Client: The target is a sugar phosphate isomerase/epimerase from Eubacteriales.

Target sequence: MATIYLCSTLLWNGSLEEIFDMACQSGLDGIELWAQHFFHRKFDAGEFEKLAALYPLKSCVHSQSWDLNLASMNEGIRKQSVIEVEKSIDLAYRLGLDEVTVHPGRCTIPGTGAPYEAYLRQSFQEILEYAKKRQIDVSLEIMEKIPKEFVTTMDAMKRVCGDLFDQFVYTLDVAHCDSEEEVLTTLQDYRPHISKLHISNRKGPKFHTPLNEGDYDMEKLLPRLARYDLPMVIEGLDSSRDFSTAKQNIQFIQHIFNGGNQDEKEIRSNFNRRTGCICSGRMSEQFC

Starting minibinder sequence: GAAQLLRDFMPVFEEQKATGGDKDAFYQEYEKAKFAFVDAGDATEDDQNEMRDFRRAVSRYLR

Folding the sequences together gives this model.
Amino acid sequence: MATIYLCSTLLWNGSLEEIFDMACQSGLDGIELWAQHFFHRKFDAGEFEKLAALYPLKSCVHSQSWDLNLASMNEGIRKQSVIEVEKSIDLAYRLGLDEVTVHPGRCTIPGTGAPYEAYLRQSFQEILEYAKKRQIDVSLEIMEKIPKEFVTTMDAMKRVCGDLFDQFVYTLDVAHCDSEEEVLTTLQDYRPHISKLHISNRKGPKFHTPLNEGDYDMEKLLPRLARYDLPMVIEGLDSSRDFSTAKQNIQFIQHIFNGGNQDEKEIRSNFNRRTGCICSGRMSEQFC
Amino acid sequence: GAAQLLRDFMPVFEEQKATGGDKDAFYQEYEKAKFAFVDAGDATEDDQNEMRDFRRAVSRYLR
Repeated sequence: MATIYLCSTLLWNGSLEEIFDMACQSGLDGIELWAQHFFHRKFDAGEFEKLAALYPLKSCVHSQSWDLNLASMNEGIRKQSVIEVEKSIDLAYRLGLDEVTVHPGRCTIPGTGAPYEAYLRQSFQEILEYAKKRQIDVSLEIMEKIPKEFVTTMDAMKRVCGDLFDQFVYTLDVAHCDSEEEVLTTLQDYRPHISKLHISNRKGPKFHTPLNEGDYDMEKLLPRLARYDLPMVIEGLDSSRDFSTAKQNIQFIQHIFNGGNQDEKEIRSNFNRRTGCICSGRMSEQFC
Repeated sequence: GAAQLLRDFMPVFEEQKATGGDKDAFYQEYEKAKFAFVDAGDATEDDQNEMRDFRRAVSRYLR
């Protein structure tokens, strides 16, 4: 059975309640909450806690990454980038969440990765120490294969981390791989280290297209990925007010995993009707 | 301290595994123990690593 999370940035203009409602009413299992989204929209931690108590959803945090660089040769930028990741760890702690997804860093001069690996490893040590004190796992993400990215495979990540490798967990982003075969081979080789998947499609050089729009045959791939028993986070950014990209991705997920089974659709619909009106989720009867 | 809090909770997890009790109730007690461990403020690096390994074992059990 598939475990599906919704990335919060697919509802960039949504409230916390709208994000929880969309995930829960769609039959999803969790949310990846972007710290950048939380901070920019000035979401309320108390409201998050109330919603988390009402909805049967698991959550994790995606750290701030926009305009940051943990591998920066500019020490002021590198230090501030660590601080902003630490603020994201503080958010996860405040919200009672156990995992924070972290982007590595980029090189400024392509093809010269070795010096940037050292800067990045220093940042990783600082982040790991901060997160361990708070008992939060750091899930390092494998990045897209573009000239400025140098942590684009698990082998490269293992080289950068060195003796720290086993202290982290890892996020495999399907769209960052060059092929479906690379996705599956990486899972086969590294499954014990991987904590979750990011799912979206890709089309040529464009990453993070809707699941049903791209070069990957997601109708065949997603059921195979689901067998690894990992959360799969639908990733994307949608700044519309109708949340059409989230709805498109969710409808596709439902098509794949609920595939026209009328009895399953009726059972799910009846369950939502019985619990959603009074209280939603596994704790609904106790908190109404 | 933190080390003692972890040691006191480990048998609770073993009992949970042995009896197959209510996983939601266990999760609530586990979350309390986790926050108490952090709030104690005296965990050594070895304690932090041991708690991390314990958290990962609990996560595997609850999947």

Consultant: None of these binders has been made or assayed, so all structures and binding effects are predictions.

Client: In the first round, what does V38Y do in the binder's second helix?

Consultant: Predicted binding is greatly reduced. V38 nestles against the target's Y93, R134 and Q135, whereas the tyrosine variant cannot be placed reliably. The ring is probably too bulky for that spot.

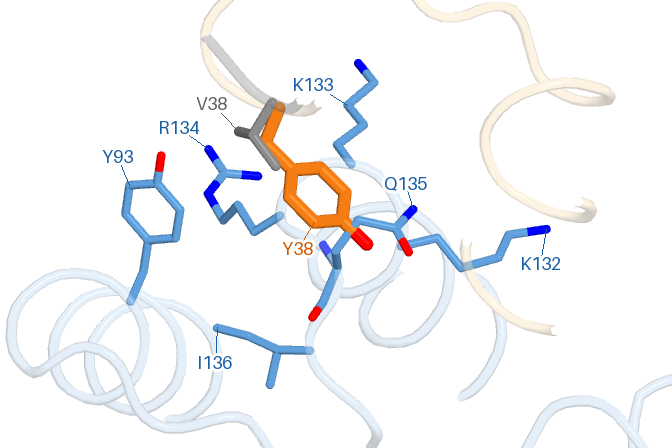
V38Y overlaid on the earlier pose, with the old side chain gray, the new one orange and target residues, including Y93, R134 and Q135, blue. The close-ups each come from a single predicted structure, whose polar contacts are dashed; the discussion ignores those that don't recur across predictions.

Client: What about M51H, in the third helix?

Consultant: That swap reduces predicted binding. Like methionine, histidine rests against target Q135, and it adds a hydrogen bond there, but binder R52 loses its bond to target Q167. The new polar contact may be a poor trade for methionine's flexible, nonpolar surface.

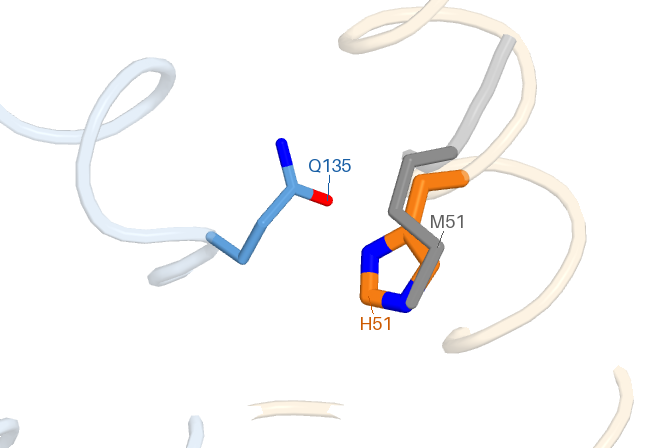
M51H beside target Q135.

Client: And K34H, back in the second helix?

Consultant: Predicted binding is sharply reduced. K34 forms a salt bridge with target D98, and no dependable pose emerges with histidine. Being shorter and mostly neutral, it likely cannot replace that charge pair.

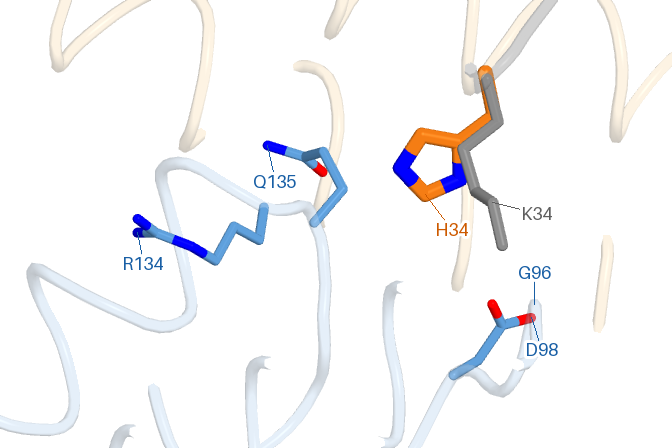
K34H overlaid on the earlier pose, near target G96, D98, R134 and Q135.

Client: How does V38W fare?

Consultant: It brings a large reduction in predicted binding. The model finds no convincing arrangement to replace valine's fit against target Y93, R134 and Q135. As with tyrosine, crowding is a plausible cause.

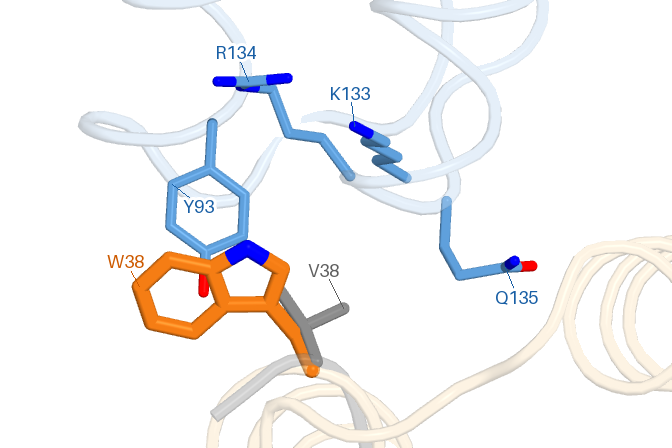
V38W overlaid on the earlier pose, among target Y93, K133, R134 and Q135.

Client: What happens with F35R, also in the second helix?

Consultant: Predicted binding is improved, and this becomes the baseline, the design that further swaps build on and are compared with. Phenylalanine simply leans on target Y93. Arginine keeps that contact and adds a hydrogen bond to the same residue's backbone, so a long chain with a donor at its tip seems to suit the site.

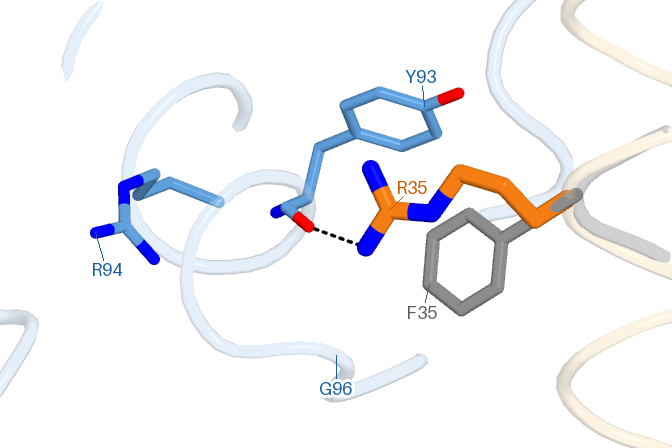
F35R with target Y93, R94 and G96.

Client: With R35 in the binder, what does N49Y do in the third helix?

Consultant: It greatly reduces predicted binding. N49 hydrogen-bonds to target K132, while the variant has no trustworthy pose. That leaves no new contacts to explain the drop.

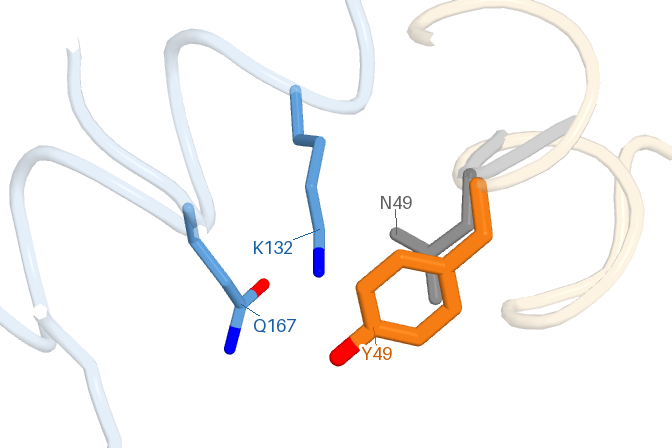
N49Y overlaid on the earlier pose, near target K132 and Q167.

Client: How about V38K?

Consultant: Predicted binding is heavily reduced. Lysine still touches target Y93 and Q135 but gives up valine's contact with R134. Binder Q48 gains a hydrogen bond to target Q135, while binder K34 stops packing against it. A positive charge near the target's K133 and R134 may compound the cost of a longer side chain.

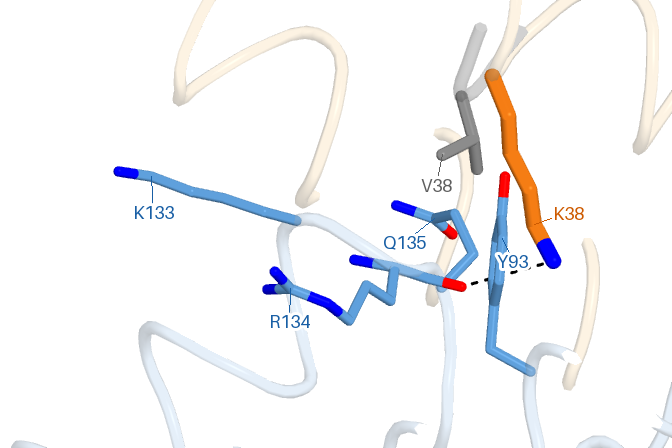
V38K among target Y93, K133, R134 and Q135.

Client: What comes of E31K, in the second helix?

Consultant: This round improves predicted binding, so E31K joins F35R in the baseline. E31 puts a negative charge near target D98, whereas lysine lies against target G96. Binder Y30 now packs and hydrogen-bonds with target D98, and binder K34 bonds to the backbone of target L97, though binder Q48 loses touch with target K133. Removing the repulsion probably lets this stretch of helix settle in.

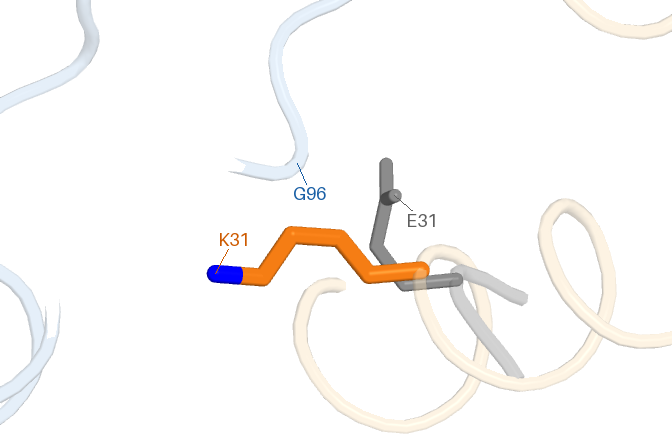
E31K beside target G96.

Client: And K34Q on that baseline?

Consultant: Predicted binding is reduced. Glutamine keeps lysine's packing against target Q135 but loses the salt bridge to D98 and the hydrogen bonds to the L97 and Q135 backbones. The binder's Y27 and K31 engage target D98 as its Y30 lets go, which apparently does not make up the difference.

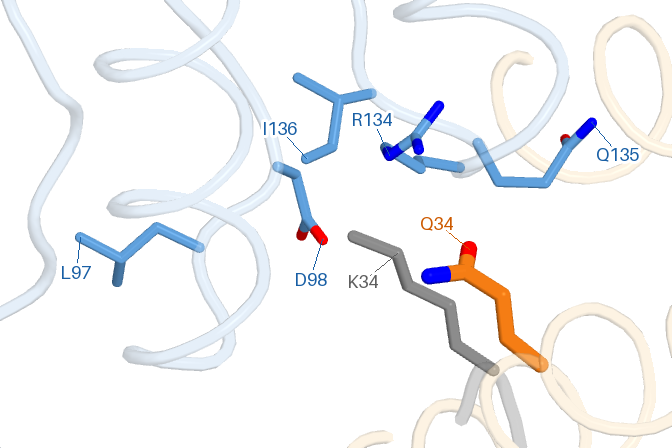
K34Q with target L97, D98 and Q135.

Client: Where does V38Q come out?

Consultant: Predicted binding is reduced by a wide margin. Glutamine retains valine's contacts with target Y93, R134 and Q135 and adds a hydrogen bond to the K133 backbone, but binder D39 loses its bond to target Y93. Every replacement tried here is larger and more polar than valine, suggesting a site that favors a compact, nonpolar group.

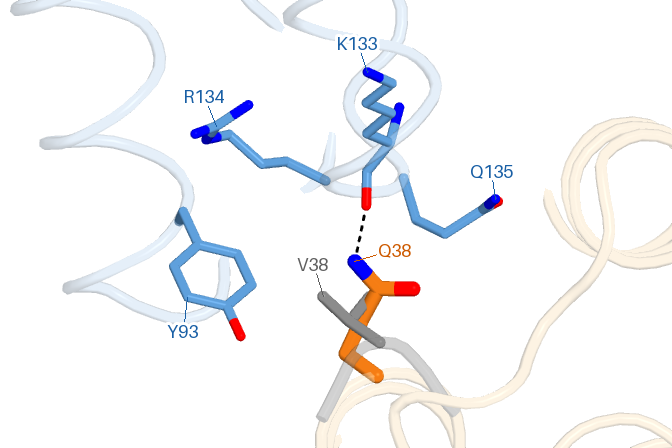
V38Q among target Y93, K133, R134 and Q135.

Client: What is the effect of M51Q?

Consultant: It reduces predicted binding. Glutamine sits against target Q135 as methionine does, but binder Q48 loses its hydrogen bond to that residue. Both polar replacements cost a neighbor a bond, so methionine may be the better support for this network.

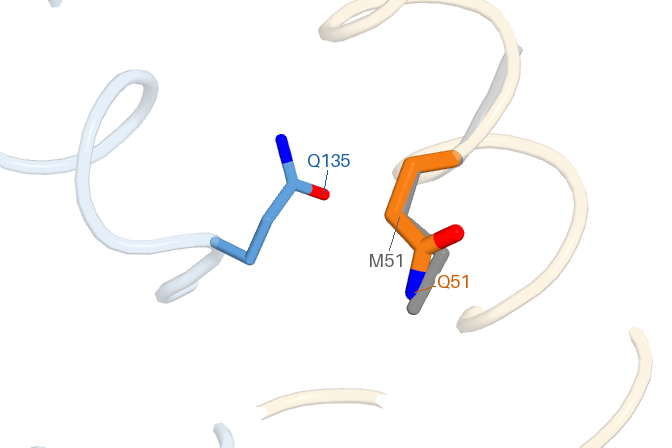
M51Q beside target Q135.

Client: What does D24F do, near the start of the second helix?

Consultant: Predicted binding is improved, and the swap enters the baseline. Aspartate only grazes target P56, while phenylalanine lies against A53, Y55 and P56. Covering this largely nonpolar patch is the likely benefit, although the binder's pose also shifts and may contribute.

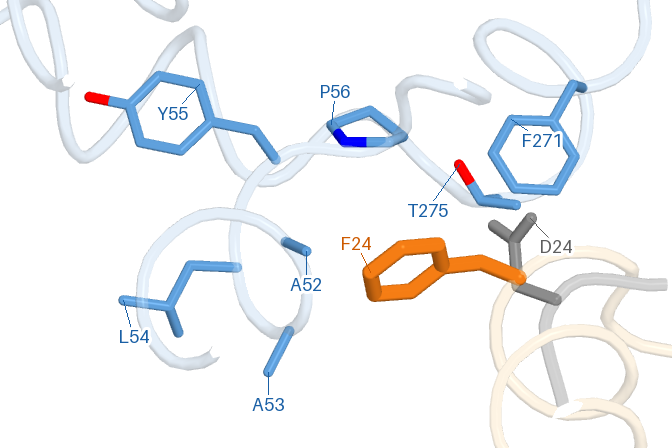
D24F with target residues including A53, Y55 and P56.

Client: And F24I at that same position?

Consultant: Isoleucine leaves predicted binding reduced. It keeps the contact with target P56 but loses A53 and Y55. Hydrophobicity alone appears insufficient without the ring's reach and broad face.

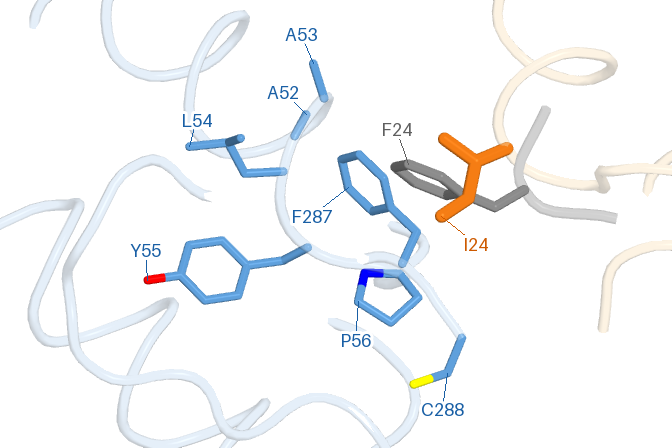
F24I with target residues including A53, Y55 and P56.

Client: How does N49Y behave on the present baseline?

Consultant: Predicted binding is essentially unchanged, and the baseline keeps N49. Tyrosine trades asparagine's hydrogen bond to target K132 for one to target Q167, and binder R52 no longer sits near the like charge of K132. These effects may roughly cancel. The same swap is very costly before E31K and D24F are added, so its effect seems to depend on the rest of the binder.

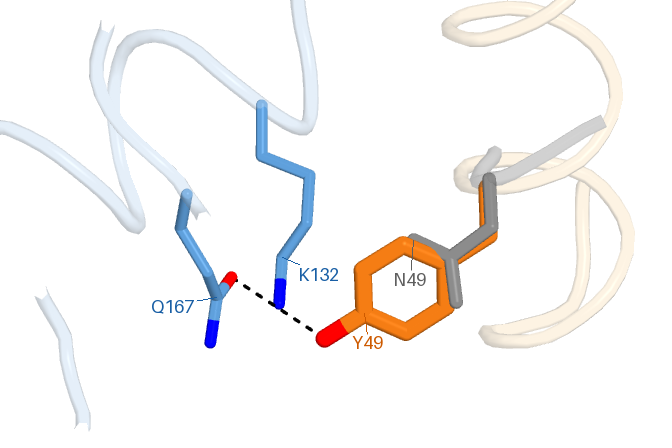
N49Y near target K132 and Q167.

Client: Which design is best overall?

Consultant: The one carrying D24F, E31K and F35R. Its predicted binding is greatly improved over the start, and its interface is modelled with confidence.

Final sequence: GAAQLLRDFMPVFEEQKATGGDKFAFYQEYKKAKRAFVDAGDATEDDQNEMRDFRRAVSRYLR

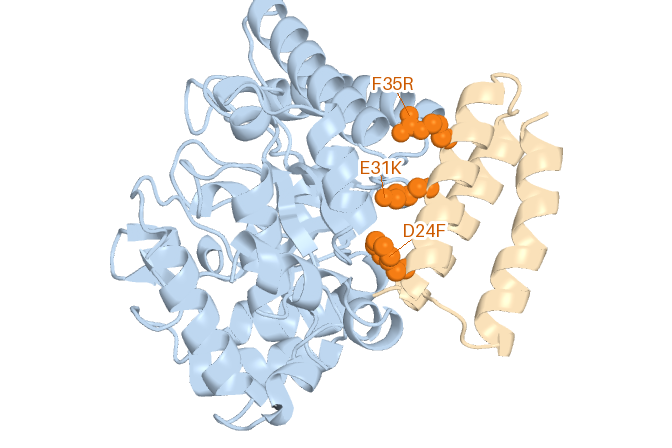
The whole final complex, with the target pale blue, the binder pale orange and the D24F, E31K and F35R side chains as orange spheres.

Client: So what does this target want from a binder?

Consultant: Along the binder's second helix, the predictions favor an aromatic ring at 24 for the target's A53, Y55 and P56, lysines at 31 and 34 near target D98, and a small nonpolar residue at 38. They also favor arginine at 35, which in the final model forms a salt bridge with target E49 and bonds to the backbone of target R94.

On the third helix they favor methionine at 51, which surrounds target Q135 together with binder K34, F37, V38, Q48 and R55. Salt bridges also link binder E45 to target K132, and binder R55 and R56 to target D137, though no round tests their importance.

The predictions argue against an acidic residue at 31, losing the lysine at 34, larger side chains at 38, polar replacements at 51 and a smaller group than phenylalanine at 24. Tyrosine at 49 is at best neutral. An added hydrogen bond is favored only if the surrounding fit holds up, as M51H and V38Q suggest.